# Nanobody edits against a bacterial Activator of Hsp90 ATPase homologue 1/2-like C-terminal domain-containing protein

Target sequence: MATKHIIWRLHLKSPPKHVFTLLNTAEGRERFWCEKSSETDTGILFEFPNGMKYIGKVYERATDKVFKIDYFHSSVAFELEKNAIGGTDLTLTNSRVSNDEYEQMKAGWVSVLLNLKAVADFGIDLRNHDQGKTWDQGYVDN

Starting nanobody, numbered sequentially: DVQLVESGGGLVQPGGSLRLSCAASESISSDSRMAWYRQGPGEQRELVAVIFPDDYTQYADSVKGRFTISRDNAKNMVYLLMSNLRPEDTAVYYCNRFIPGPWGQGTQVTVSS

All structures and binding outcomes were computed with a model rather than measured.

## Design 1: D to I at position 31, I to F at position 99

In the starting binder, D31 in CDR1 lay against target M1 and S98, and I99 in CDR3 against target Q104. The edits amounted to a predicted improvement, and this design became the incumbent. F99 still met target Q104, while I31 only grazed target D100. The aromatic ring may have offered more packing surface, but neither edit was tested alone.

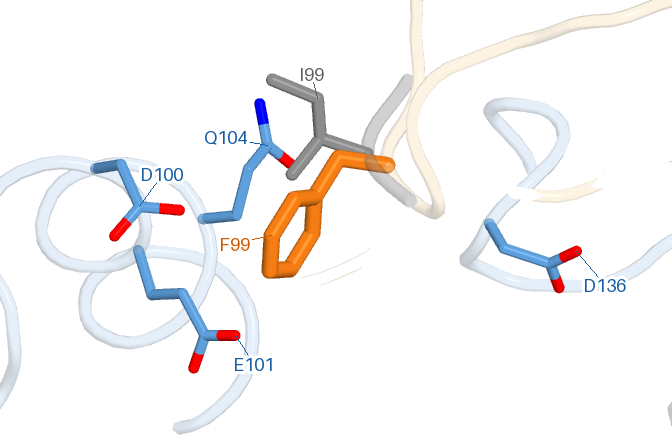
I to F at position 99, with the old side chain gray, the new one orange, and target D100, E101, Q104 and D136 blue. Only one of the repeated predictions is pictured each time, with dashes for its possible hydrogen bonds; the text goes by what most predictions agree on, which may be fewer bonds.

## Design 2: R to S at position 33

R33 in CDR1 formed a salt bridge with target E101. In predicted binding, the advantage went to the incumbent by a wide margin. The variant could not be placed reliably on the target. Serine lacks arginine's reach and charge, which suggested that the salt bridge anchored CDR1.

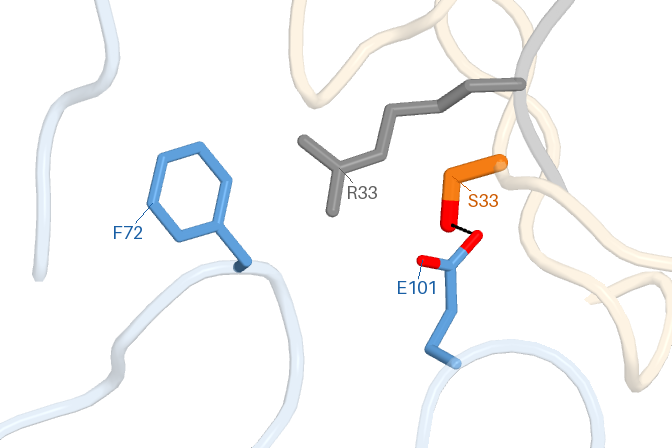
R to S at position 33, with target F72 and E101.

## Design 3: F to I at positions 52 and 98, P to G at position 100

F52 in CDR2 touched target M52. In CDR3, F98 met target M52 and D136, and P100 met target Q104, D136 and G138. Versus the incumbent, the variant was predicted to be much the stronger binder, and it was carried forward. I52 rested on target Y54 and I98 on target M52 and F72, while G100 made little contact. Smaller hydrophobic side chains and a freer loop may together have fitted this nonpolar patch better.

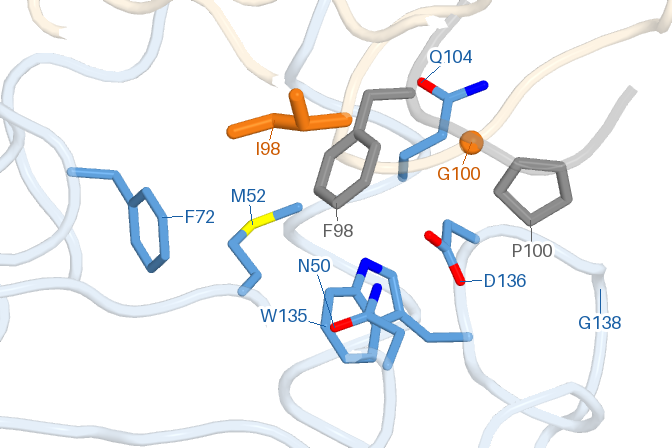
F to I at position 98 and P to G at position 100, with target M52, F72, Q104 and D136.

## Design 4: S to T at position 32, Y to N at position 56

S32 in CDR1 and Y56 in CDR2 only brushed target E101 and K53, respectively. The model suggested that the edits made the binder more potent, and both were kept. Neither new residue held a steady contact. Binder Q44 gained a hydrogen bond to target K133, and binder R33 lost one to target F72's backbone. These shifts did not clearly explain the gain.

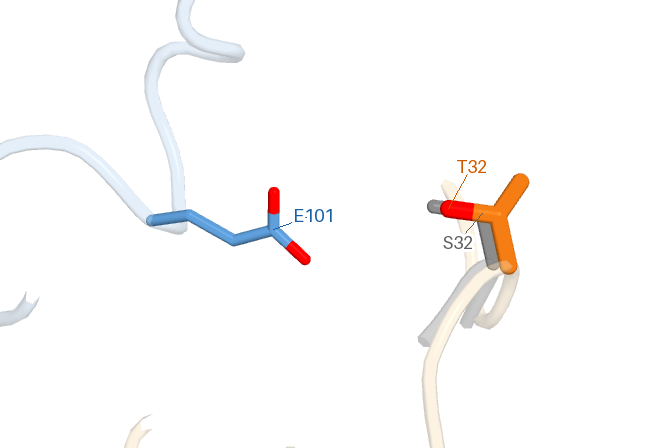
S to T at position 32, with target E101.

## Design 5: I to Y at position 52, I to M at position 98

Binder I52 touched target Y54, while I98 touched target M52 and F72 and hydrogen-bonded through its backbone to target W135. The predicted effect was strongly unfavorable, and the incumbent stood. Y52 merely skimmed target M52 and F72, and M98 met target M52 and D136 but lost F72. Compact, branched side chains probably suited this patch better.

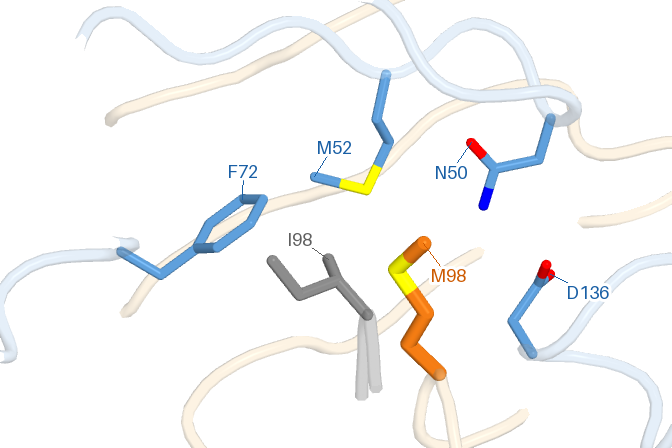
I to M at position 98, with target M52, F72 and D136.

## Design 6: P to G at position 53, D to T at position 55, Q to N at position 58

In CDR2, P53 touched target H73, D55 had no stable partner, and Q58 lay against target K53 and hydrogen-bonded to its backbone. With these edits, predicted affinity fell sharply, and they were discarded. N58 kept the bond, but G53 and T55 held no steady contacts, and framework R45 lost contacts with target Q137. Removing proline may have loosened the loop, although its share was not isolated.

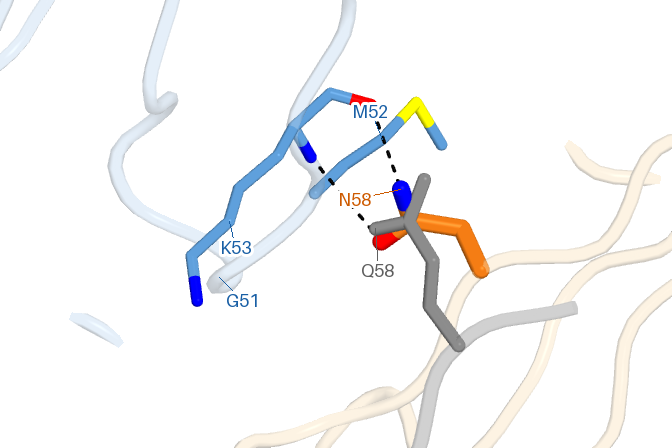
Q to N at position 58, with target G51, M52 and K53.

## Design 7: Q to N at position 58

Binder Q58, bonded to the backbone of target K53, was now edited alone. The result was a predicted setback, so glutamine stayed. N58 only grazed the target strand from G51 to K53. Being one methylene shorter, asparagine probably reached that backbone less dependably, although it had done so in design 6.

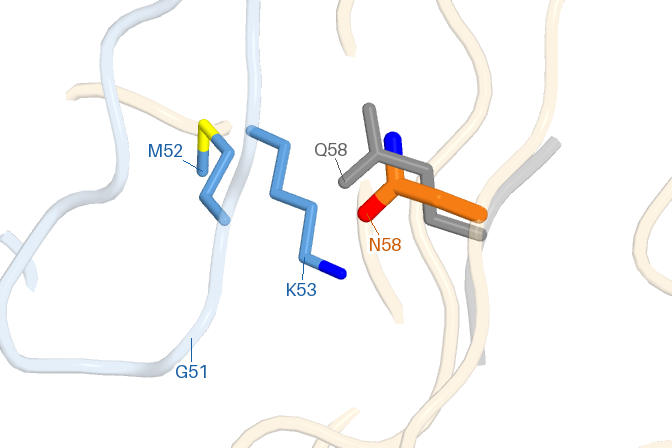
Q to N at position 58, beside target G51, M52 and K53.

## Design 8: S to M at position 30, F to L at position 99

S30 in CDR1 lightly touched target D100, while binder F99 lay against target F72, E101 and M105. The incumbent kept a large advantage in predicted binding. No reliable complex emerged for the variant. Loss of the well-packed ring was a plausible cause, though methionine could have contributed.

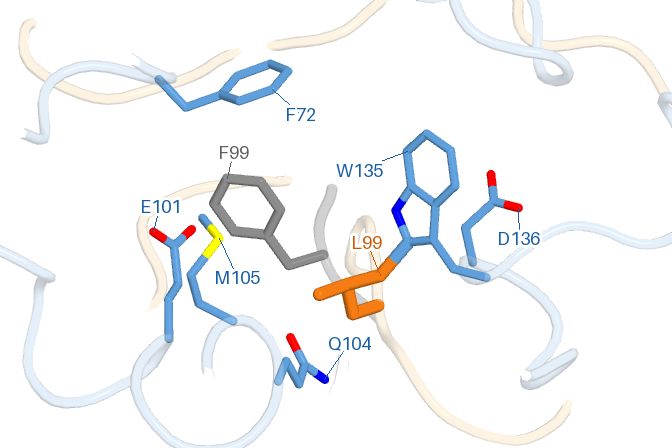
F to L at position 99, with target F72, E101, Q104 and M105.

## Design 9: Q to E at position 58, R to K at position 97

Binder Q58 and R97, the latter in CDR3, hydrogen-bonded to the backbones of target K53 and D100, respectively. Against the incumbent, the variant was expected to bind far more weakly and was dropped. Its placement was uncertain. Glutamate lacks glutamine's hydrogen-bond donor and lysine lacks arginine's branched head, so either edit could have broken an anchor.

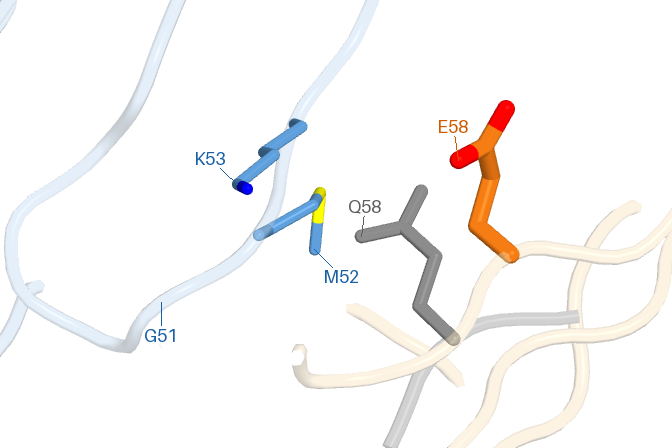
Q to E at position 58, with target G51, M52 and K53.

## Design 10: R to N at position 97

Binder R97 reached the backbone of target D100. The edit rendered the binder much less potent in the model and was not kept. N97 found no lasting partner, and binder L47 and I52 lost their packing against target N50 and Y54, respectively. Arginine's length and charge probably suited this acidic helix.

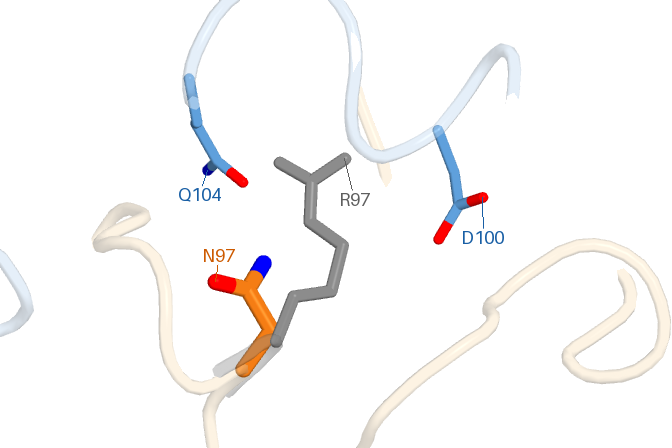
R to N at position 97, with target D100 and Q104.

## Design 11: D to T at position 55

D55 in CDR2 made no consistent target contact. The edit was predicted to be favorable, giving a new incumbent. T55 only brushed target Y54 and H73, but binder I52 gained packing against target F72, and binder P53's backbone bonded to target H73. Removing the charge may have let CDR2 settle closer, a benefit apparently masked by the other edits in design 6.

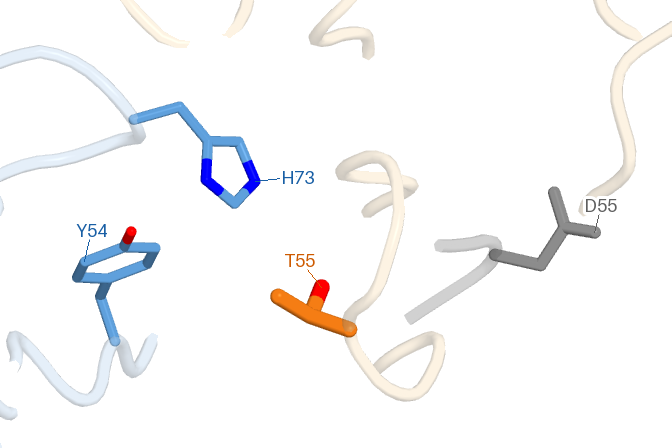
D to T at position 55, with target Y54 and H73 and the old binder overlaid on the new pose.

## Design 12: R to Y at position 33, F to Q at position 99

Binder R33 hydrogen-bonded to target S98 and paired with target E101, while F99 contacted target F72, E101, Q104 and M105. Modelled affinity dropped steeply with these edits, and the incumbent remained. The variant had no dependable pose, probably because a salt bridge and aromatic packing were removed together.

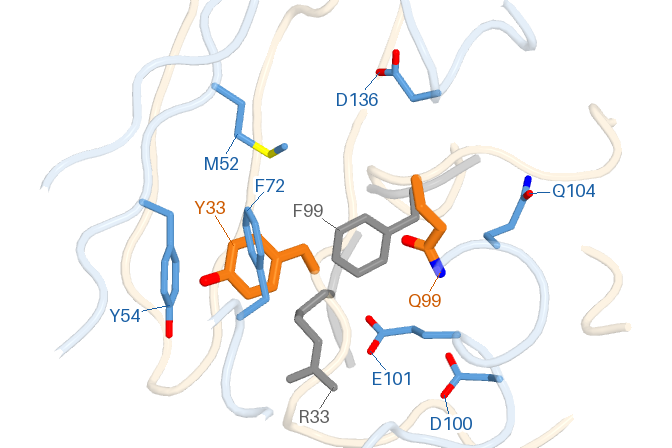
R to Y at position 33 and F to Q at position 99, overlaid on the earlier pose, with target F72, E101 and Q104.

## Design 13: R to S at position 33, Q to N at position 58, I to L at position 98

Binder R33 engaged target S98 and E101, Q58 engaged target K53, and I98 touched target M52 and F72. The combination was a large predicted setback and was rejected. S33 bonded through its backbone to target E101, N58 retained its hydrogen bond, and L98 touched only target F72. The missing salt bridge probably contributed, as design 2 suggested.

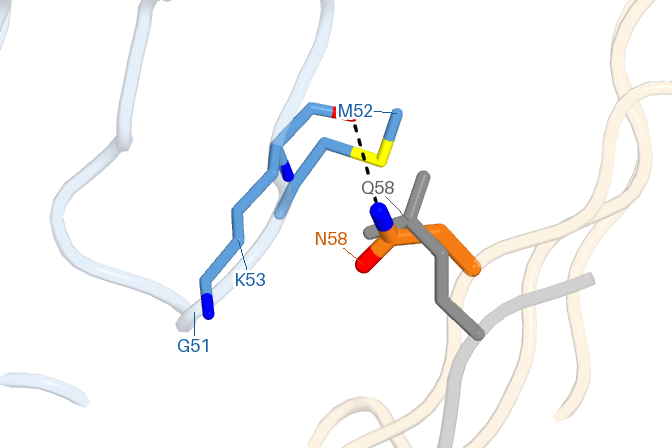
Q to N at position 58, near target G51, M52 and K53.

## Design 14: T to I at position 32, F to W at position 99, G to L at position 101

Binder T32 had no steady partner, F99 sat against target F72, E101 and M105, and G101 skimmed target Q104. Predicted binding heavily favored the incumbent, which was retained. I32 gained contacts with target S98, D100 and E101, L101 held none, and W99 shifted to target Q104, W135 and D136. Tryptophan may have been too large for phenylalanine's site, though the edits were not separated.

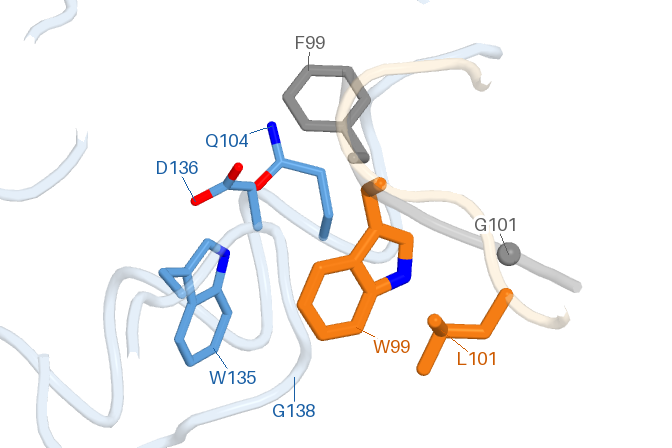
F to W at position 99 and G to L at position 101, with target Q104, W135 and D136 and the old binder overlaid on the new pose.

## Design 15: T to A at position 55, G to N at position 100

Binder T55 grazed target Y54 and H73, and G100 grazed target Q104 and D136. Versus the incumbent, the variant was computed to be a far weaker binder and was set aside. A55 made no stable contact, while N100 touched target G138 and formed a backbone-to-backbone hydrogen bond with target D136. Binder R33, R45 and L47 all lost contacts, suggesting that the local gain cost the wider fit.

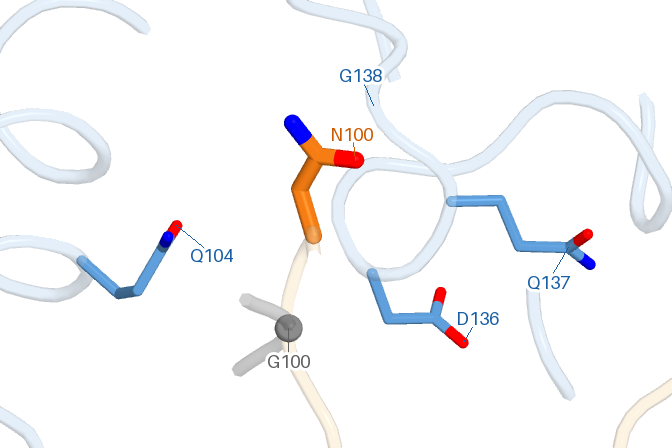
G to N at position 100, with target Q104, D136 and G138.

## Design 16: G to R at position 100

Binder G100, in light contact with target Q104 and D136, was edited alone. Predicted affinity fell substantially, and glycine was retained. R100 only skimmed target D100, Q104 and D136, forming no salt bridge, while binder R45, L47 and I52 lost contacts. The loop probably needed glycine's small size or flexibility.

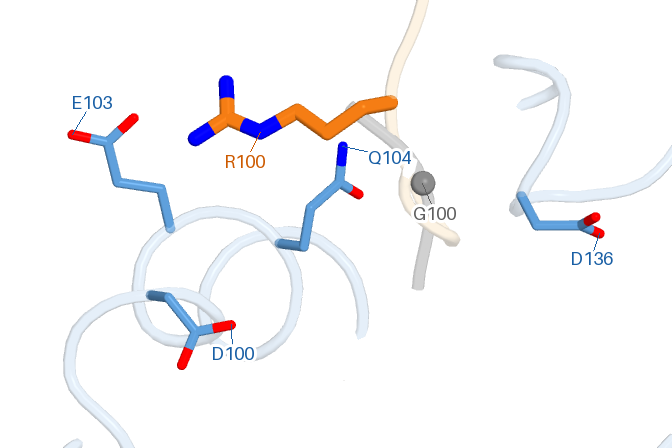
G to R at position 100, with target D100, Q104 and D136.

## Final design and target preferences

Design 11 was the best overall and was predicted to bind far better than the start. It carried I31, T32, I52, T55, N56, I98, F99 and G100.

Final sequence: DVQLVESGGGLVQPGGSLRLSCAASESISSITRMAWYRQGPGEQRELVAVIIPDTNTQYADSVKGRFTISRDNAKNMVYLLMSNLRPEDTAVYYCNRIFGGPWGQGTQVTVSS

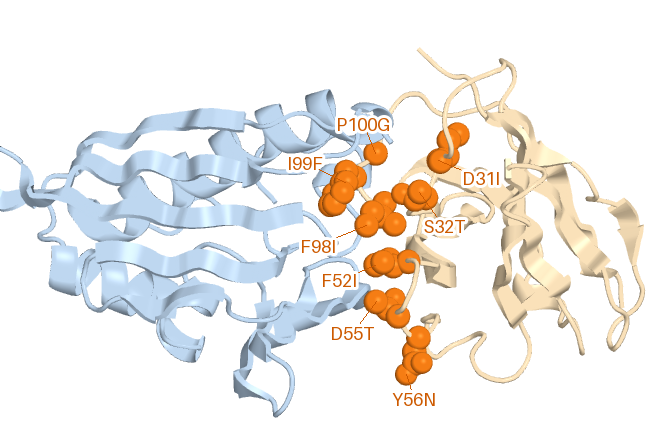
The final complex, with the target pale blue, the binder pale orange and side chains that differ from the start as orange spheres.

The predictions favored arginines at binder positions 33 and 97, opposite target E101 and D100. Against the nonpolar surface of target M52, Y54, F72 and M105, they favored isoleucines at 52 and 98 and phenylalanine at 99, although these were only tested alongside other edits. Glutamine at 58 suited target K53's backbone, while binder T55, G100 and possibly P53 appeared to help the loops settle. The unedited framework residues Y37, Q44, R45 and W103 met the target between D130 and Q137, and L47 met target N50 and M52.

The predictions argued against shortening binder residues 33, 58 or 97, adding a side chain at 100 and, less certainly, placing aromatic rings at 52 or 98. Extra contacts from position 32 repeatedly accompanied poorer designs, so the model favored preserving the whole interface over gaining local contacts at its expense.